Designing an antibody Fv against bacterial ribosomal protein uS8

How do you get an antibody to hold a surface where greasy side chains, bare loop backbone and charges of both signs all lie close together? Nonpolar groups gain from being covered, while polar groups need new partners when their water is stripped away. That was the problem posed by this site on uS8, a protein of the bacterial small ribosomal subunit. Every structure and outcome here was computed, and none has been tested by experiment.

Here is the target: MVMTDPIADFLTRVRNANTVYHDKVEAPASNVKKAIAEILKQEGYIKDYESVEDGKQGIIRLYLKYGANKQRVITGLKRISKPGLRVYAKKDQIPRVLGGLGIAIVSTSKGIMTDKQARQSGLGGEVICYVW

And here is the starting Fv: VH: EVQLVQSGAEVKKPGESLKISCKGSGYTLIDLAIGWVRQMPGKGLEWMGIIDIELSLTRYSPSFQGQVTISADKSITTAYLQWSSLKASDTAMYYCARVDNSDTPWFMYWGQGTLVTVSS VL: DIVMTQTPLSSPVTLGQPASISCRSSQSLLDSDGDQNLSWLQQRPGQPPRLLIYKASNRFSGVPDRFSGSGAGTDFTLKISRVEAEDVGVYYCMQSTRGQFTFGGGTKVEIK

Structure prediction before any mutation:
């Protein structure tokens, strides 16, 4: 039986679309994916995102962002905590990514947030992914 | 105290490969991010890219994407800058610099520089 | 992409007199935390660069208080209140907004 990880699927779709310079990428919607997309928008990794009704769970659509000279704004995404192998960090062990150029997305008792936000709030949590 | 020690000067011909190094000391490996900066003769500073040695993650400046390879050896706290085929226009001083993994400034410590000369 | 423009290109100065270096960015360097992501570096002749000022106005450890930084948004200034012989060199501004580092073209300070 293949272990199902909807967040890994989402991040892979974004990574693949980013690699080939697509303008947008879609995935089945979920609250966690929407929270991740909101962080990606606020941190400047994507232009925007939207929810699209499809009569089922819905679709989340991300509008990808590229700089001059075809530079990818997202250099990479890496799934960290997975079903079957969860990864947690205490408030004083929240990782920095590229010395702070990148982000870690952390699920805390107060919601899904960046590594910086978690440290500022004194919260630890599950390390969902790195984005850089 | 933090120190970055770079490998020695290099004299190369066009088409040759090269790998130069930047070794850090006085700091824990898990917080070490190293950037590379080029300074062409008589010119200003140009950011080339950065590596997080602990996580083995890299980010390149657009001008240098595909032109160089940045890598690291975590076990010896060393970052590398590598060319597969040097050009005369690669003649420059190359600096490494690091970021302390706190709310401190970028490029707070610099290596001594490695002069790379590429000529026929 | 953020463009950093420094003026003047060269600043000859009499010992003991002030120097002022300007840096302009093509976009605001203010981040969501309220920090101005602008640094100043000094490169003395034959030496690697060293950090002087970060977040527009904070002096880095060991930097003399004759160096001061100011500015916000797109316009920034480095001042040297009384230029000394060891201040000769090239000064660079650097922006560090999300995901990018860009240096200004440099300003050469020299004793006339």
């Amino acid at each position: 039986m293949v272990m199902t990880d909807p967040i890994a699927d989402f991040l892979t779709r974004v990574r693949n679309a980013n690699t080939v310079y697509h303008d947008k990428v879609e995935a089945p919607a979920s609250n966690v994916k929407k929270a991740i997309a909101e962080i990606l928008k606020q941190e400047g990794y994507i232009k925007d995102y939207e929810s699209v009704e499809d009569g089922k769970q819905g679709i989340i659509r991300l509008y990808l962002k590229y700089g001059a000279n075809k530079q990818r704004v997202i250099t990479g995404l890496k799934r960290i905590s997975k079903p079957g192998l969860r990864v947690y960090a205490k408030k004083d062990q929240i990782p920095r990514v590229l010395g702070g150029l990148g982000i870690a997305i952390v699920s805390t008792s107060k919601g899904i947030m960046t590594d910086k936000q978690a440290r500022q709030s004194g919260l630890g949590g599950e390390v969902i992914c790195y984005v850089w | 105290e933090v120190q970055l020690v770079q490998s020695g000067a290099e004299v190369k011909k066009p088409g040759e490969s090269l790998k130069i190094s930047c070794k850090g000391s006085g700091y824990t490996l898990i917080d070490l991010a190293i950037g590379w900066v080029r300074q062409m003769p008589g010119k200003g500073l140009e950011w080339m890219g950065i590596i997080d040695i602990e996580l083995s993650l890299t980010r390149y400046s657009p001008s240098f994407q595909g032109q160089v390879t940045i890598s690291a050896d975590k076990s010896i706290t060393t970052a590398y800058l590598q060319w597969s085929s040097l050009k005369a226009s690669d003649t420059a001083m190359y600096y490494c610099a690091r970021v302390d993994n706190s709310d401190t400034p970028w490029f707070m410590y610099w290596g001594q520089g490695t002069l790379v000369t590429v000529s026929s | 992409d953020i463009v950093m423009t420094q003026t003047p290109l060269s600043s000859p100065v009499t010992l003991g007199q002030p120097a002022s270096i300007s840096c302009r960015s093509s976009q605001s360097l203010l981040d969501s935390d309220g920090d101005q992501n602008l640094s100043w570096l000094q490169q003395r002749p034959g030496q690697p660069p060293r950090l002087l000022i970060y977040k527009a106005s904070n002096r880095f450890s060991g930097v003399p208080d004759r160096f001061s930084g100011s500015g916000a948004g797109t316009d920034f200034t480095l001042k040297i209140s009384r230029v000394e012989a060891e201040d000769v060199g090239v000064y660079y501004c650097m922006q560090s907004t999300r995901g990018q580092f860009t240096f200004g073209g440099g300003t050469k300070v020299e004793i006339k």

Residues are numbered sequentially along each chain, without an antibody numbering scheme. In the starting model, the heavy chain lay across the target loop from R96 to L101 and reached target Y130 and W132 on a nearby strand. The light chain touched target L101 and met two charged helix residues of the target, E43 and K116. Each mutant was built from the best design so far, which I'll call the working design, and compared with it.

1. The predicted affinity class for heavy-chain N101S and P105R with light-chain A56G was improved. In CDR-H3, the asparagine had rested against target R96 and hydrogen-bonded to it through the backbone, whereas the serine bonded to R96 with its side chain. A small hydroxyl may suit that arginine well. The other two positions had no lasting contact before or after, but they could have shaped the loops, so we can't divide the credit. All three swaps were carried forward.

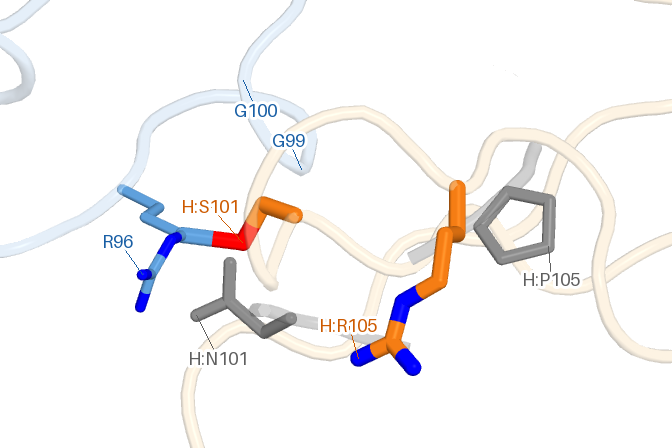
Heavy-chain N101S and P105R near target R96, G99 and G100, with old side chains in gray, new ones in orange and target residues in blue. In every panel, a dashed line is a polar contact in that particular model; the text follows the consensus of the predictions, so the two can differ.

2. Now, when it came to heavy-chain D31L, I50Y and R59Y, predicted binding got far worse. Heavy-chain D31 had touched target R96, I50 had sat against target L98 and L101, and R59 had hydrogen-bonded to target T75 while leaning on L98 and W132. The mutant could not be placed reliably, so I have no new contacts to describe. Two tyrosine rings may have crowded the leucines, although any of the swaps could have contributed.

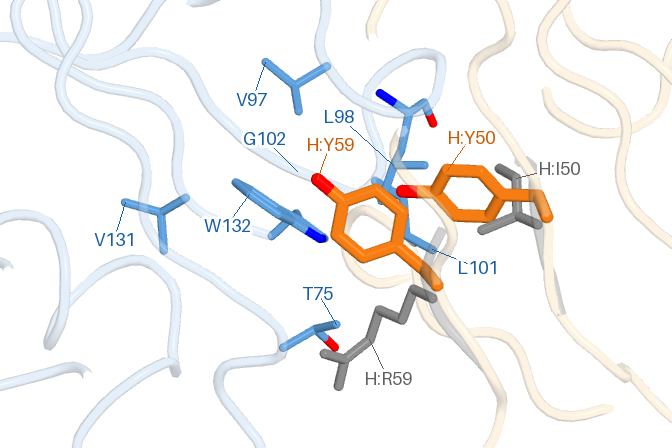
Heavy-chain R59Y and I50Y, overlaid on the working design's pose, near target T75, L98, L101 and W132.

3. The effect of heavy-chain I50F on modelled binding was strongly negative. The isoleucine in CDR-H2 had touched both target L98 and L101, and the phenylalanine reached only L101. Both side chains are hydrophobic, so the likely issue was shape: a branched chain could fit against both leucines where a larger, flat ring could not.

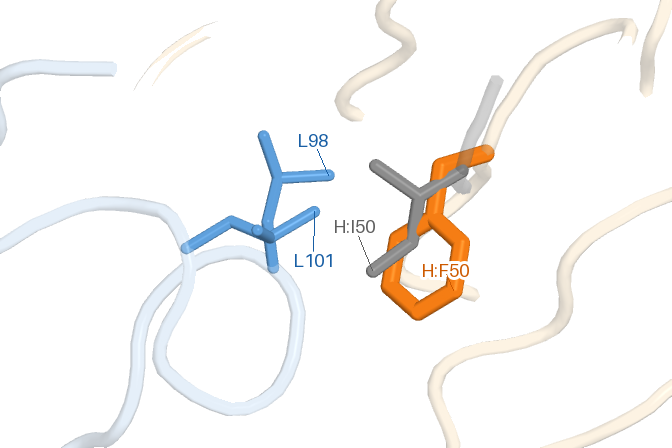
Heavy-chain I50F beside target L98 and L101.

4. For heavy-chain D31Y and A33T, both in CDR-H1, predicted affinity was compromised. The tyrosine kept the contact with target R96, added P95 and hydrogen-bonded to the backbone of I94. The threonine kept alanine's contact with target L98, and also touched G99 and bonded to its backbone. Those look like gains, so the contacts don't explain the result.

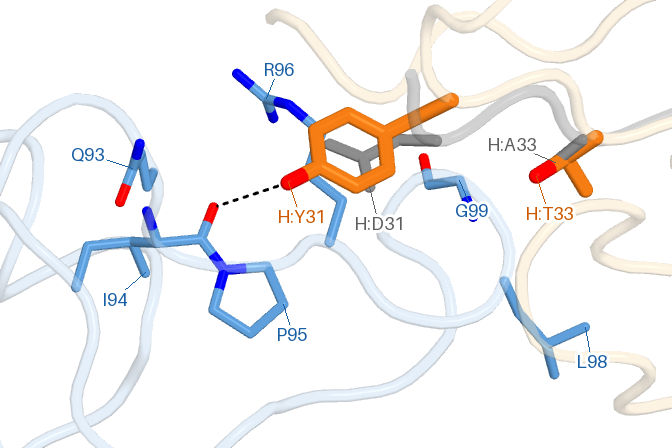
Heavy-chain A33T and D31Y with target I94, P95, R96, L98 and G99.

5. When it came to heavy-chain T58P, computed binding got much worse. The threonine had used its backbone to hydrogen-bond to target W132, and with proline there was no trustworthy placement of the Fv. Proline lacks an amide hydrogen and restricts the main chain, so it may have distorted this stretch of CDR-H2.

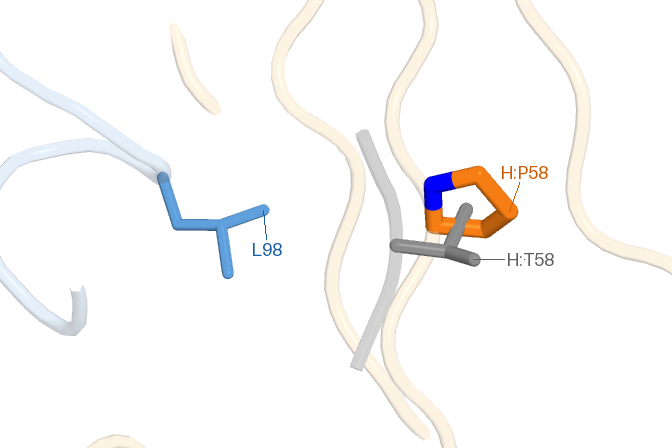
Heavy-chain T58P with target L98.

6. The predicted effect of heavy-chain I50W with light-chain D33E on binding was sharply negative. Like phenylalanine, the tryptophan kept target L101 and lost L98. In CDR-L1, the aspartate had formed a salt bridge with target K116, while the longer glutamate lost it and ended up near target E43, another negative charge. Either change could have hurt, and the earlier phenylalanine result means we can't assume the glutamate was responsible.

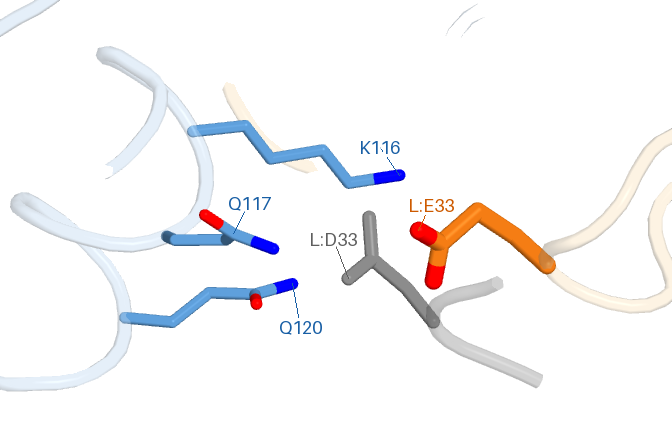
Light-chain D33E with target K116, Q117 and Q120.

7. The predicted affinity class for heavy-chain S102G with light-chain R98K was essentially unaltered. Serine and glycine both merely grazed target R96. The arginine in CDR-L3 had formed a salt bridge with target E43, and the lysine found no regular partner. That bridge may have been worth little, as is common where water competes for the charges. Neither swap was kept.

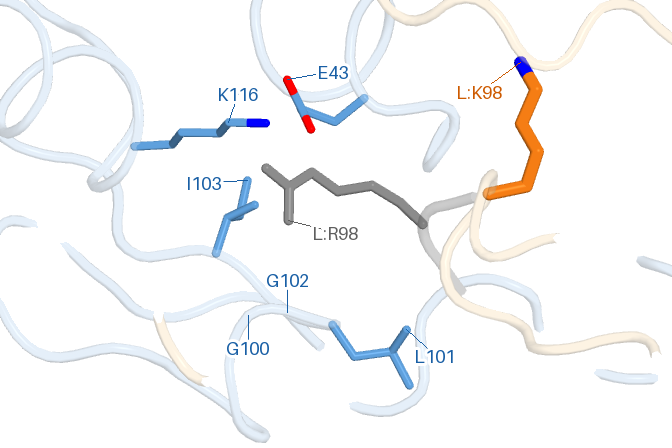
Light-chain R98K with target E43, L101 and K116.

8. Now, with heavy-chain R59S and W106E, modelled binding stayed about where it was. The serine only brushed target T75, L98 and W132, which the arginine had engaged, and the glutamate gave up tryptophan's packing against target G99, G100 and L101. Heavy-chain S101 also lost its bond to target R96. Light-chain S32 gained a hydrogen bond to target E43, but light-chain K55 and R98 came near the like charges of target K116 and K65, respectively. The contacts leave it unclear why so much loss was tolerated. The working design remained the first mutant.

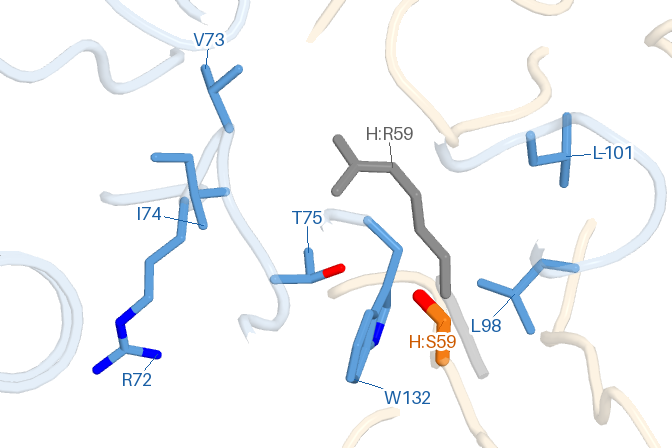
Heavy-chain R59S with target V73, T75, L98 and W132.

9. The effect of heavy-chain L55W on predicted binding was negative. The leucine had lain against target V97 and Y130, and the tryptophan held only Y130. As at heavy-chain position 50, an aliphatic side chain seems to have spanned neighbors that a bulky ring could not reach together.

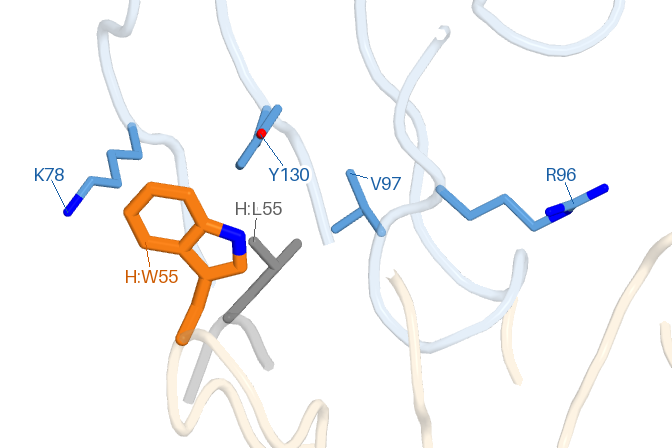
Heavy-chain L55W with target K78, R96, V97 and Y130.

10. For heavy-chain I30R and S56D, expected affinity was improved. The isoleucine had made no persistent contact, and the arginine just reached target D92 and Q93. Heavy-chain position 56 had no stable partner in either form, and light-chain R98 came close to target K65, a like charge. A loose attraction to target D92 might have helped, but these contacts offer little explanation. Both swaps entered the working design.

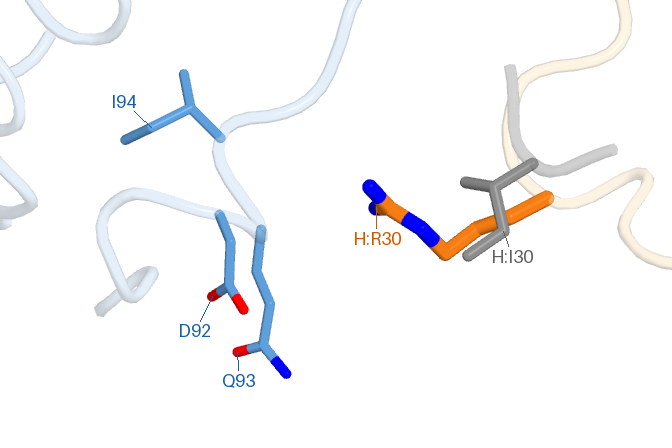
Heavy-chain I30R with target D92, Q93 and I94.

11. When it came to heavy-chain S102G alone, predicted binding got worse. By now this serine was hydrogen-bonded to target R96, which the glycine scarcely reached. Heavy-chain S101 lost its own bond to R96 and heavy-chain V99 came off target L101, although heavy-chain R59 gained a bond to target T75. Remember that this swap was part of a neutral pair in mutant 7. It may have cost more here because the serine had a bond to lose.

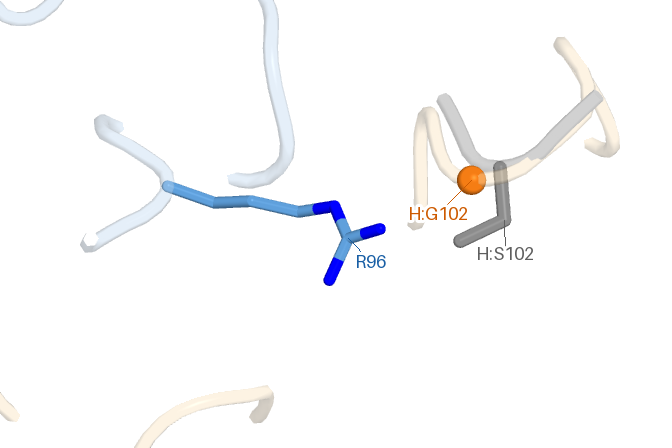
Heavy-chain S102G beside target R96.

12. The computed effect of heavy-chain A33N with light-chain Q100W on binding was negative. The asparagine kept target L98 and added packing and a backbone hydrogen bond at G99, much as threonine had. The light-chain glutamine had skimmed target L101, and the tryptophan made no sustained contact. Perhaps burying a larger polar group beside target L98 cost more than the bond repaid, but neither replacement for the alanine was tried alone.

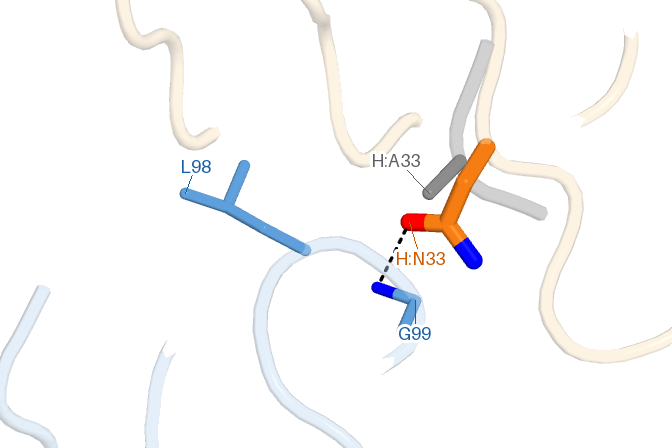
Heavy-chain A33N beside target L98 and G99.

13. The predicted affinity class for light-chain G99H was improved. This CDR-L3 glycine had only brushed target L101. The histidine settled against target E43 and Y45, hydrogen-bonding to Y45 and to the backbones of E43 and L101. Its ring can both donate and accept hydrogen bonds, which probably suited this polar patch. Meanwhile, heavy-chain T58 gained a backbone bond to target W132 and heavy-chain R59 bonded to target V73 and T75, though heavy-chain V99 lost target L101. The swap was carried forward.

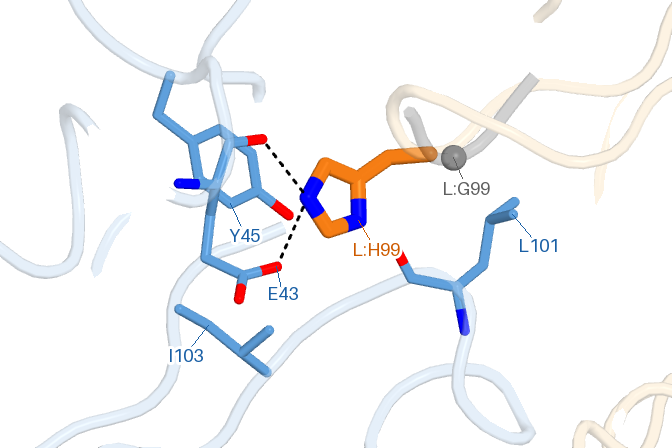
Light-chain G99H with target E43, Y45, L101 and I103.

14. Now, for light-chain H99L, modelled binding got far worse. The leucine lost the histidine's hydrogen bonds and its packing against target E43 and Y45, making only glancing contact with V73 and L101. Heavy-chain S101 also came away from target G100. I would infer that filling this space was not enough, and that the ring's polarity and shape mattered. The histidine stayed.

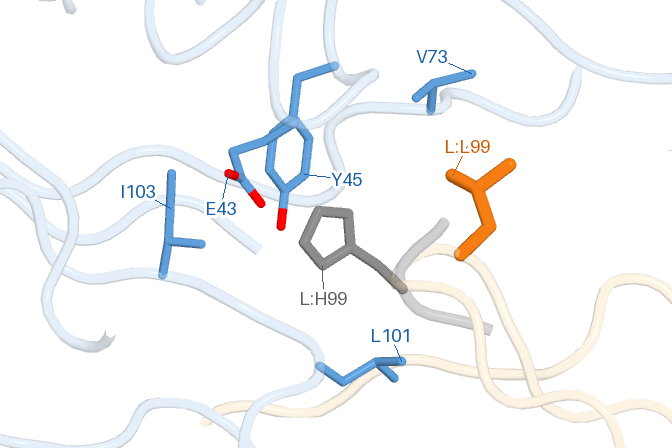
Light-chain H99L with target E43, Y45, V73 and L101.

So the best design overall was mutant 13, carrying heavy-chain I30R, S56D, N101S and P105R with light-chain A56G and G99H. It was predicted to bind far better than the starting Fv, and its interface was modelled with confidence.

Here is its sequence: VH: EVQLVQSGAEVKKPGESLKISCKGSGYTLRDLAIGWVRQMPGKGLEWMGIIDIELDLTRYSPSFQGQVTISADKSITTAYLQWSSLKASDTAMYYCARVDSSDTRWFMYWGQGTLVTVSS VL: DIVMTQTPLSSPVTLGQPASISCRSSQSLLDSDGDQNLSWLQQRPGQPPRLLIYKGSNRFSGVPDRFSGSGAGTDFTLKISRVEAEDVGVYYCMQSTRHQFTFGGGTKVEIK

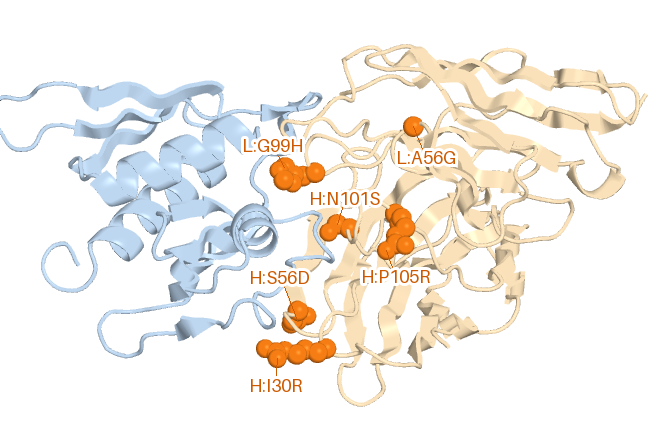
The whole final complex, with the target in pale blue, the binder in pale orange and side chains that differ from the start as orange spheres.

What, then, did this target want from a binder? On the hydrophobic patch formed by target V97, L98, L101 and Y130, the predictions favored aliphatic side chains of modest size: heavy-chain I50 and L55 and, less certainly, a small A33. Heavy-chain D52 bonded to the backbone of target L98, and the backbone of heavy-chain T58 bonded to target W132. Light-chain F101 and heavy-chain W106 also covered target L101, although the tryptophan was replaced in one paired swap with little predicted change.

Around that patch, the predictions favored well-placed polar groups. These were histidine at light-chain 99 for target Y45 and the nearby backbone, and serines at heavy-chain 101 and 102 for target R96. Light-chain D31 and D33 supplied short acidic partners for target K116. Heavy-chain R30 and D56 were favored as a pair, for reasons that remained unclear.

The predictions argued against aromatic rings at heavy-chain 50, tryptophan at 55, proline at 58, glycine at 102 once its serine was bonded, and leucine at light-chain 99. They also gave no assurance that extra contacts would help, since both mutants that enlarged heavy-chain A33 gained a hydrogen bond there and were still predicted to bind worse.